Nanobody replacements at a helical site on a Dabb family protein

The target is a Dabb family protein from Mycolicibacterium, and the sequence used here may be one domain of it. The site is a largely helical surface that mixes charged and polar side chains with small and aliphatic ones. The binder is a 124-residue nanobody, numbered sequentially rather than by an antibody scheme. All structures and binding outcomes here are computed estimates, and none has been measured.

Target sequence: MPVAHVVTFTFKSNTPPESIAELSAALDELASETAALSYRHGADLNIRPGNADYSVTAVFEDEAAFNTYISSERHVQILHGLIEPLGENRSAVQFATTPYSFGHRIAYGPARPRALLD

Starting nanobody: QVQLVESGGGLVQAGGSLRLSCAASGRTSLILYMGWFRQAPGKEREFVAAIWTISGSTYYADSVKGRFTISRDNAKNTVYLQMNSLKPEDTAVYYCAAAFKGISRDSEEEYDYWGQGTQVTVSS

This is the structural model for those sequences.
């Protein structure tokens, strides 16, 4: 059963922009070392008020894959060396998810000429 | 649980060059950045240069910019300080340091482990 992992956090006041850049670079490296089905991270876009500052979202093949990730040396380094010292608040959840095929739609198959031809 | 050993210090004429090395051993995989500090007789220890182990980004004190280059060999857990165009004012004991937290790279109190130091003497 695939496991979704979602983390949001806010930075302490006056966090230097270069420290956030180092966090982003470190998460890029962690992503390249991780066998996740998907791994995304980034700063909030400020589209709505009251949001957190940064997020990591990932999907793992199963709980064992998530546990390998969370205990990995790179993850531990980033958590204790960057996220905890720079962070003010953090929230996290892992939940069971099922894979989807977004491209698999009967409505767009060969038997749907009018909508695709418009 | 990290040991740092500096080497490469010595006596050099002004305008000359030296390359310092800092070999890290022990539990080195969690080191987030490494730096060089220096202390001249009767002065406080001051920041020289730092390098982030993941991104490779480098930072320098203004007094050494353009003359000194910090680099790292990840395979050997060794950091180097290439010091060019040396001046008598560069005479000091040079210390290697390592940090596990990414709060501030130029504050000595943020470094968790220190070497014993290597003497650099620049004669006129």

One side of the site runs from target E18 to E29, and the other from R74 to L86. In the starting model, the nanobody's CDR1 loop lies along target Q77, G81 and L82. CDR2 spans both sides, with hydrogen bonds to E22, while CDR3 reaches E18, G81 and P85. Each variant is a single replacement in the current lead, initially the starting nanobody, and is compared with that lead.

I to Y at position 54, in CDR2, is predicted to be advantageous. The isoleucine packs against target A26, E29, R74 and Q77. Tyrosine keeps those partners, extends the packing to E22 and A25, and hydrogen bonds to R74 and Q77. Binder residues 53 to 55 also gain backbone hydrogen bonds to E22. Binder W52 trades target L82 for E18, and binder L32 leaves Q77. A broad ring with a polar tip seems well suited to a patch of alanines and long polar side chains. This variant becomes the current lead.

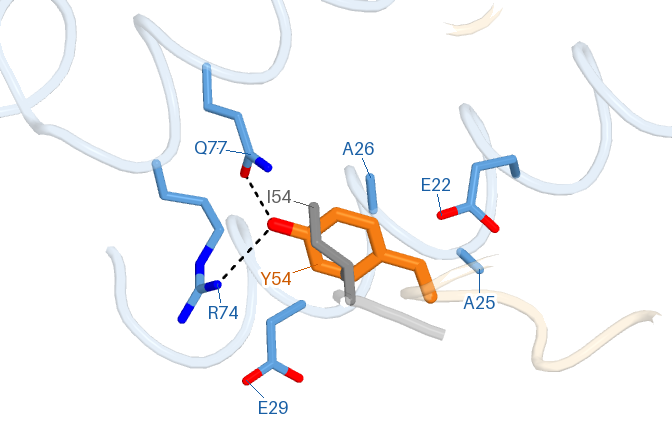
I to Y at position 54 is shown with target E22, A25, A26, E29, R74 and Q77, with the old side chain gray, the new one orange and target residues blue. Here and below, any dashes link polar atoms that lie close in one sampled model; the discussion ignores those that don't recur across predictions.

S to M at position 55, also in CDR2, is computed to be unfavorable. Serine hydrogen bonds to target E22 through both backbone and side chain. Methionine keeps the backbone bond and packs on A21, E22 and A25, but has no hydroxyl to offer the carboxylate. Binder W52 also loses E18, and CDR3 contacts shift. The added packing apparently does not repay these losses, and serine stays.

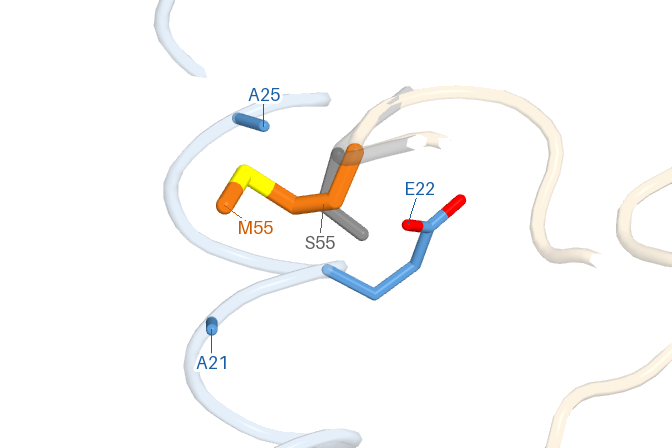
S to M at position 55 is shown with target A21, E22 and A25.

Y to S at position 54 is predicted to be severely damaging. Serine makes hydrogen bonds to target E22, E29 and R74, but its packing shrinks to A25 and A26, and it does not reach Q77. Binder T53 loses its backbone bond to E22 as well. Hydrogen bonds alone seem a poor substitute for a ring that covers both sides of the site.

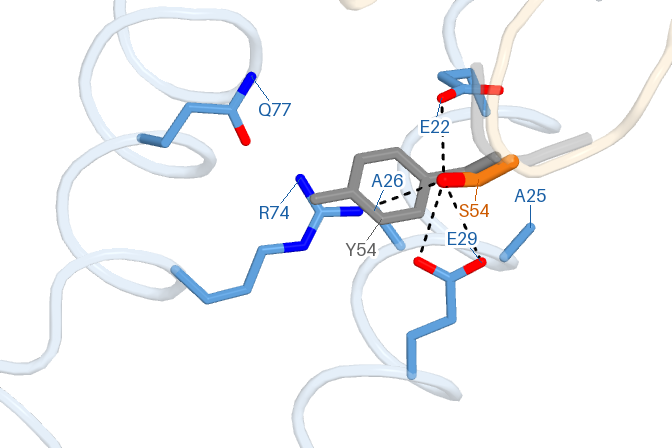
Y to S at position 54 is shown with target E22, A25, A26, E29, R74 and Q77.

With Y to K at position 54, the computed result is strongly unfavorable. The model finds no reliable placement for the nanobody, so the new contacts cannot be read. Lysine might seem a match for target E22 and E29, but it would also lie near R74, and a flexible chain probably cannot replace the ring's broad surface.

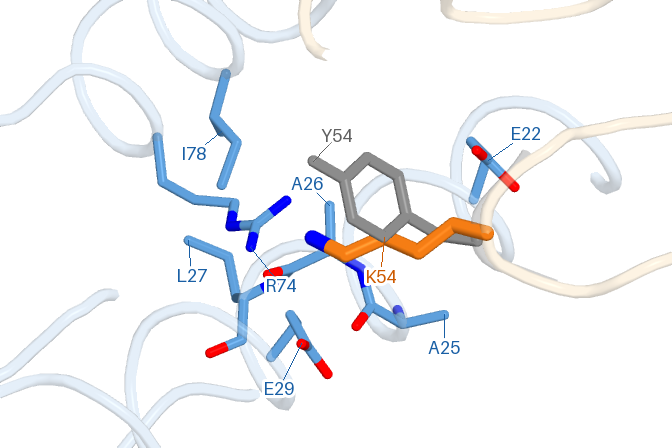
Y to K at position 54, laid onto the lead's pose, is shown with target E22, A25, A26, L27, E29, R74 and I78.

W to Q at position 52, in CDR2, is predicted to be very damaging. Tryptophan rests against target E18 and E22, whereas the glutamine variant has no dependable binding pose. The large indole may both cover the glutamates' aliphatic stems and support the loop, which a smaller amide would do poorly.

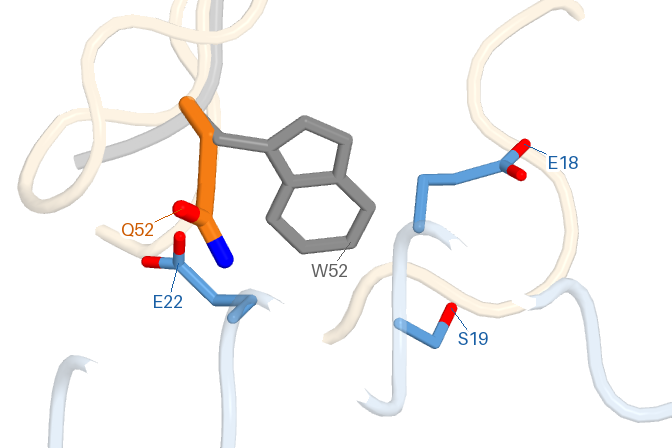
W to Q at position 52, laid onto the lead's pose, is shown with target E18, S19 and E22.

Y to F at position 59, at the end of CDR2, is predicted to be tolerated, with essentially no change. Both rings pack on target E18, suggesting that the hydroxyl adds little in this lead. Binder G102 loses a backbone hydrogen bond to target S19 at no evident cost. With nothing gained, the current lead keeps tyrosine.

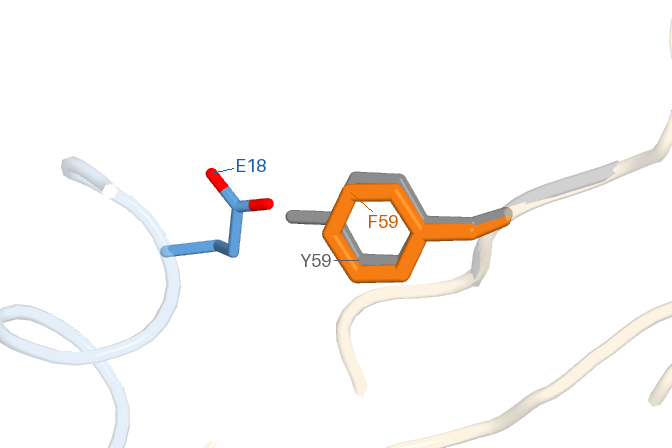
Y to F at position 59 is shown with target E18.

For T to I at position 53, in CDR2, the computed effect is unfavorable. Threonine's backbone hydrogen bonds to target E22, while isoleucine only grazes that residue. Binder L32 regains Q77, and G102 loses its bond to S19. The nonpolar side chain may shift the backbone away from E22, and it is not kept.

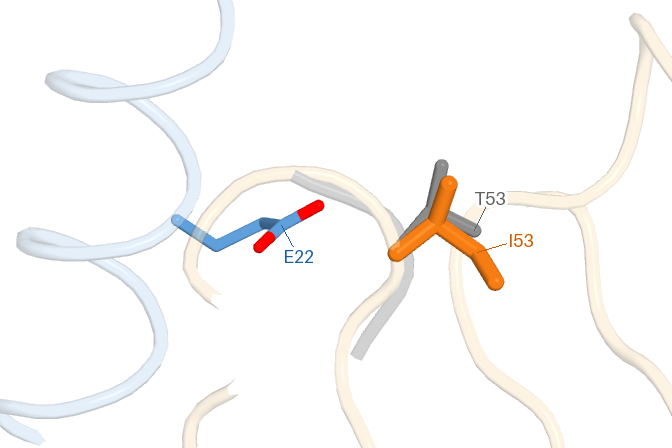
T to I at position 53 is shown with target E22.

G to M at position 102, in CDR3, is predicted to be damaging. Glycine's backbone hydrogen bonds to target S19 and to the backbone of G81. Methionine keeps the G81 bond and packs on S19, E22, L82 and L86, but loses the S19 bond. Binder K101 and I103 both come off target P85, and W52 comes off E18. Fitting a side chain here appears to displace its neighbors, so glycine remains.

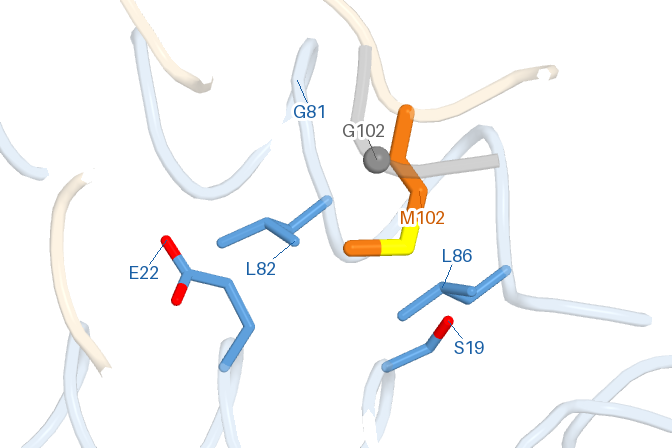
G to M at position 102 is shown with target S19, E22, G81, L82 and L86.

L to I at position 32, in CDR1, is computed to be favorable. Both isomers pack on target G81 and L82, a nonpolar patch suited to an aliphatic side chain. The only other change is the loss of a backbone hydrogen bond from binder L30 to target Q77, so the contacts do not explain the gain. The current lead now carries I32 and Y54.

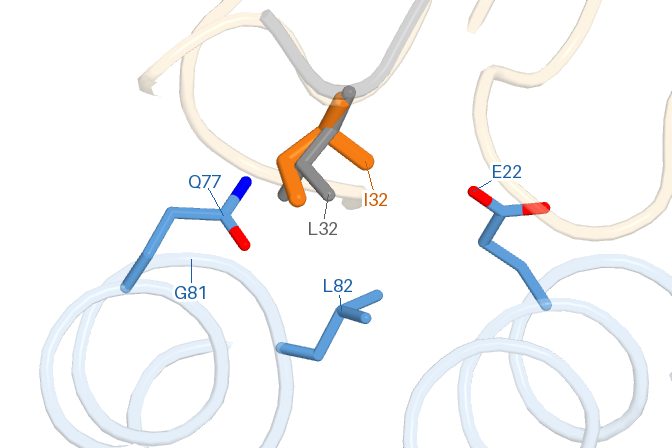
L to I at position 32 is shown with target E22, Q77, G81 and L82.

Next door, I to N at position 31 is predicted to be highly damaging. Isoleucine has only glancing contact with target Q77, yet the asparagine variant cannot be placed with confidence. Direct contacts do not account for so large an effect. The hydrophobic side chain may instead help hold CDR1 in shape.

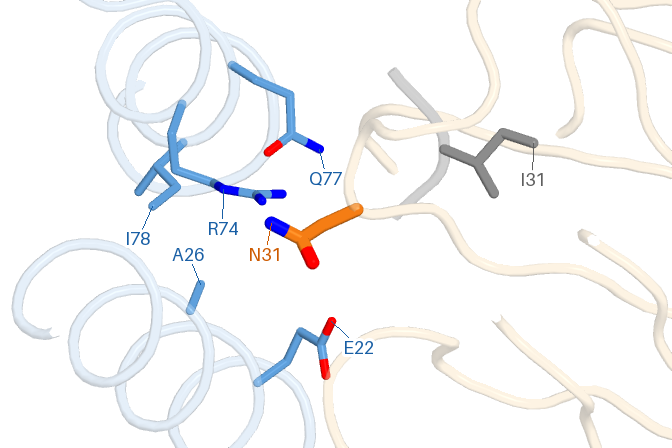
I to N at position 31, laid onto the lead's pose, is shown with target E22, A26, R74, Q77 and I78.

R to G at position 105, in CDR3, is computed to be unfavorable. Arginine forms a salt bridge with target E18, and glycine has no persistent contact with the target. Leaving E18 without this partner is the likely cost, and the replacement is dropped.

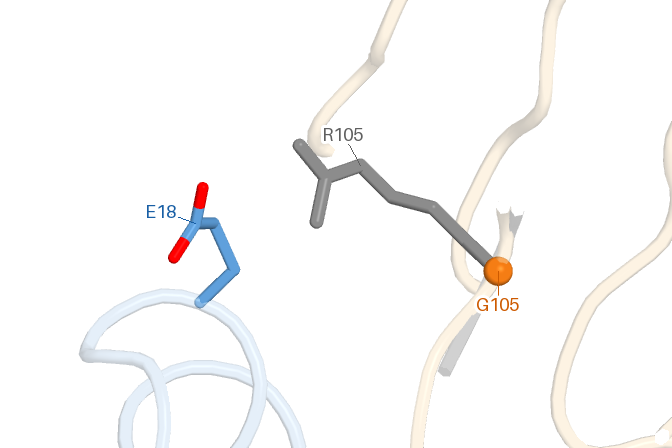
R to G at position 105 is shown with target E18.

Y to N at position 54 comes out as strongly unfavorable in the computation. Tyrosine's network from target E22 across to Q77 gives way to an uncertain pose. Like serine, asparagine can form hydrogen bonds but is probably too small to fill this space.

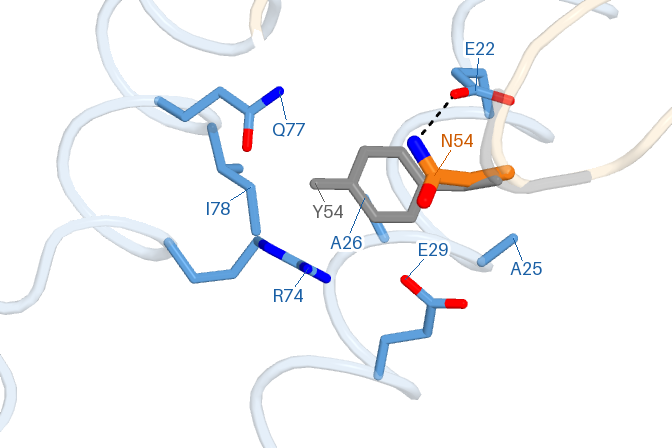
Y to N at position 54 is shown with target E22, A25, A26, E29, R74, Q77 and I78.

Y to I at position 54, which restores the starting residue alongside I32, is predicted to be damaging. Isoleucine packs on target A26, E29, R74, Q77 and I78, but gives up tyrosine's hydrogen bonds and its contact with E22 and A25. Binder W52 shifts from E18 and S19 to L82, and the bonds to Q77 rearrange. The predicted loss is milder than with serine, lysine or asparagine, suggesting that nonpolar bulk does part of tyrosine's job. Y54 stays.

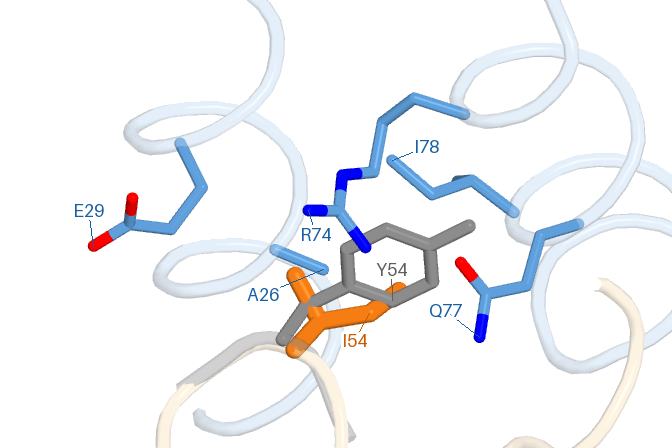
Y to I at position 54, with the old binder laid onto the new pose, is shown with target A26, E29, R74, Q77 and I78.

T to H at position 53 is predicted to be tolerated, performing about as well as the current lead. Histidine preserves the backbone hydrogen bond to target E22 that isoleucine loses. That bond may matter more than side-chain size here. Threonine is retained.

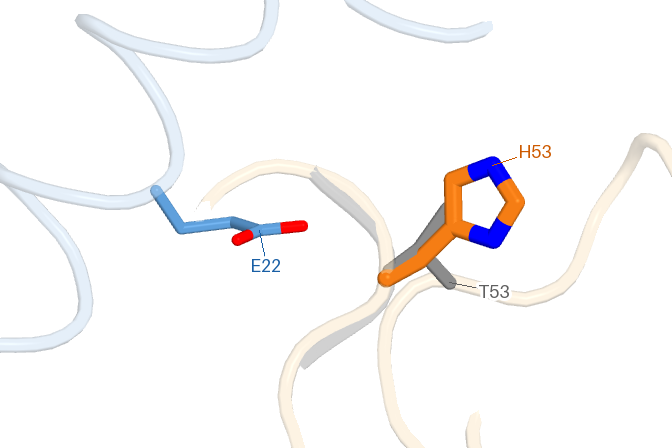
T to H at position 53 is shown with target E18's helical neighbor E22.

R to Y at position 105 is computed to be favorable. The salt bridge to target E18 is replaced by ring packing on the same residue. Taken with the glycine variant, this suggests that the position benefits from a side chain that reaches E18, but does not need a positive charge. This variant becomes the current lead.

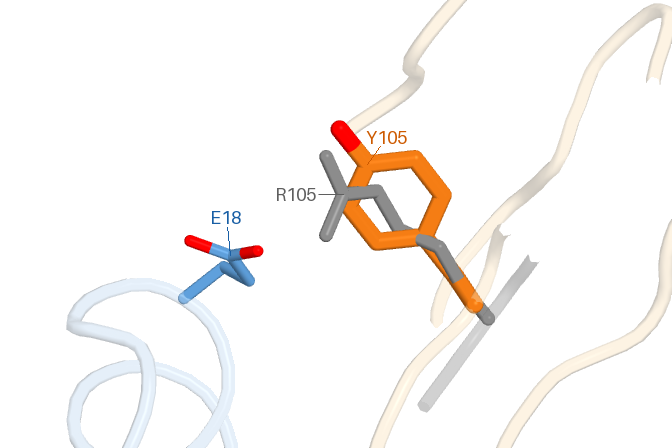
R to Y at position 105 is shown with target E18.

The best design overall combines L to I at position 32, I to Y at position 54 and R to Y at position 105. It is predicted to bind far better than the starting nanobody, and its interface is modelled with confidence.

Final nanobody: QVQLVESGGGLVQAGGSLRLSCAASGRTSLIIYMGWFRQAPGKEREFVAAIWTYSGSTYYADSVKGRFTISRDNAKNTVYLQMNSLKPEDTAVYYCAAAFKGISYDSEEEYDYWGQGTQVTVSS

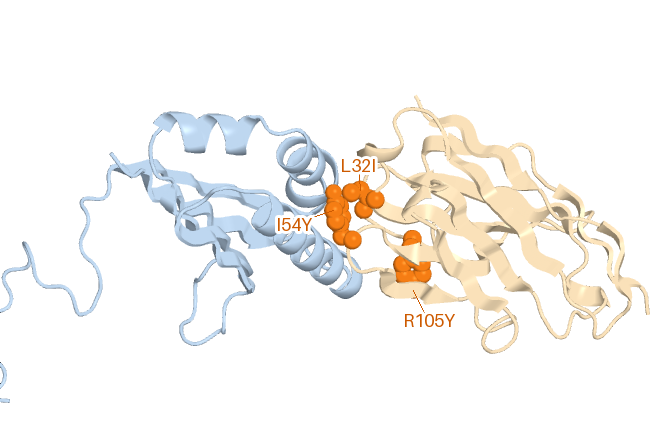
The whole final complex is shown with the target pale blue, the binder pale orange and the side chains that differ from the start as orange spheres.

For this target, the predictions favor an interface centered on CDR2. Binder position 54 does best with tyrosine, which packs across both sides of the site and hydrogen bonds to target R74 and Q77. Target E22 is best met by backbone hydrogen bonds from binder positions 53 to 55, with threonine or histidine at 53 and serine at 55. Around target E18, aromatic rings are favored: tryptophan at 52, tyrosine or phenylalanine at 59, and tyrosine at 105. Isoleucine suits position 32, against target G81 and L82, and glycine at 102 lets CDR3 lie close to S19, G81 and P85.

The predictions argue against small polar residues or lysine at 54, amides in place of binder I31 or W52, isoleucine at 53, and glycine at 105. They also disfavor methionine at 55 or 102, where extra packing comes at the expense of existing hydrogen bonds and neighboring contacts.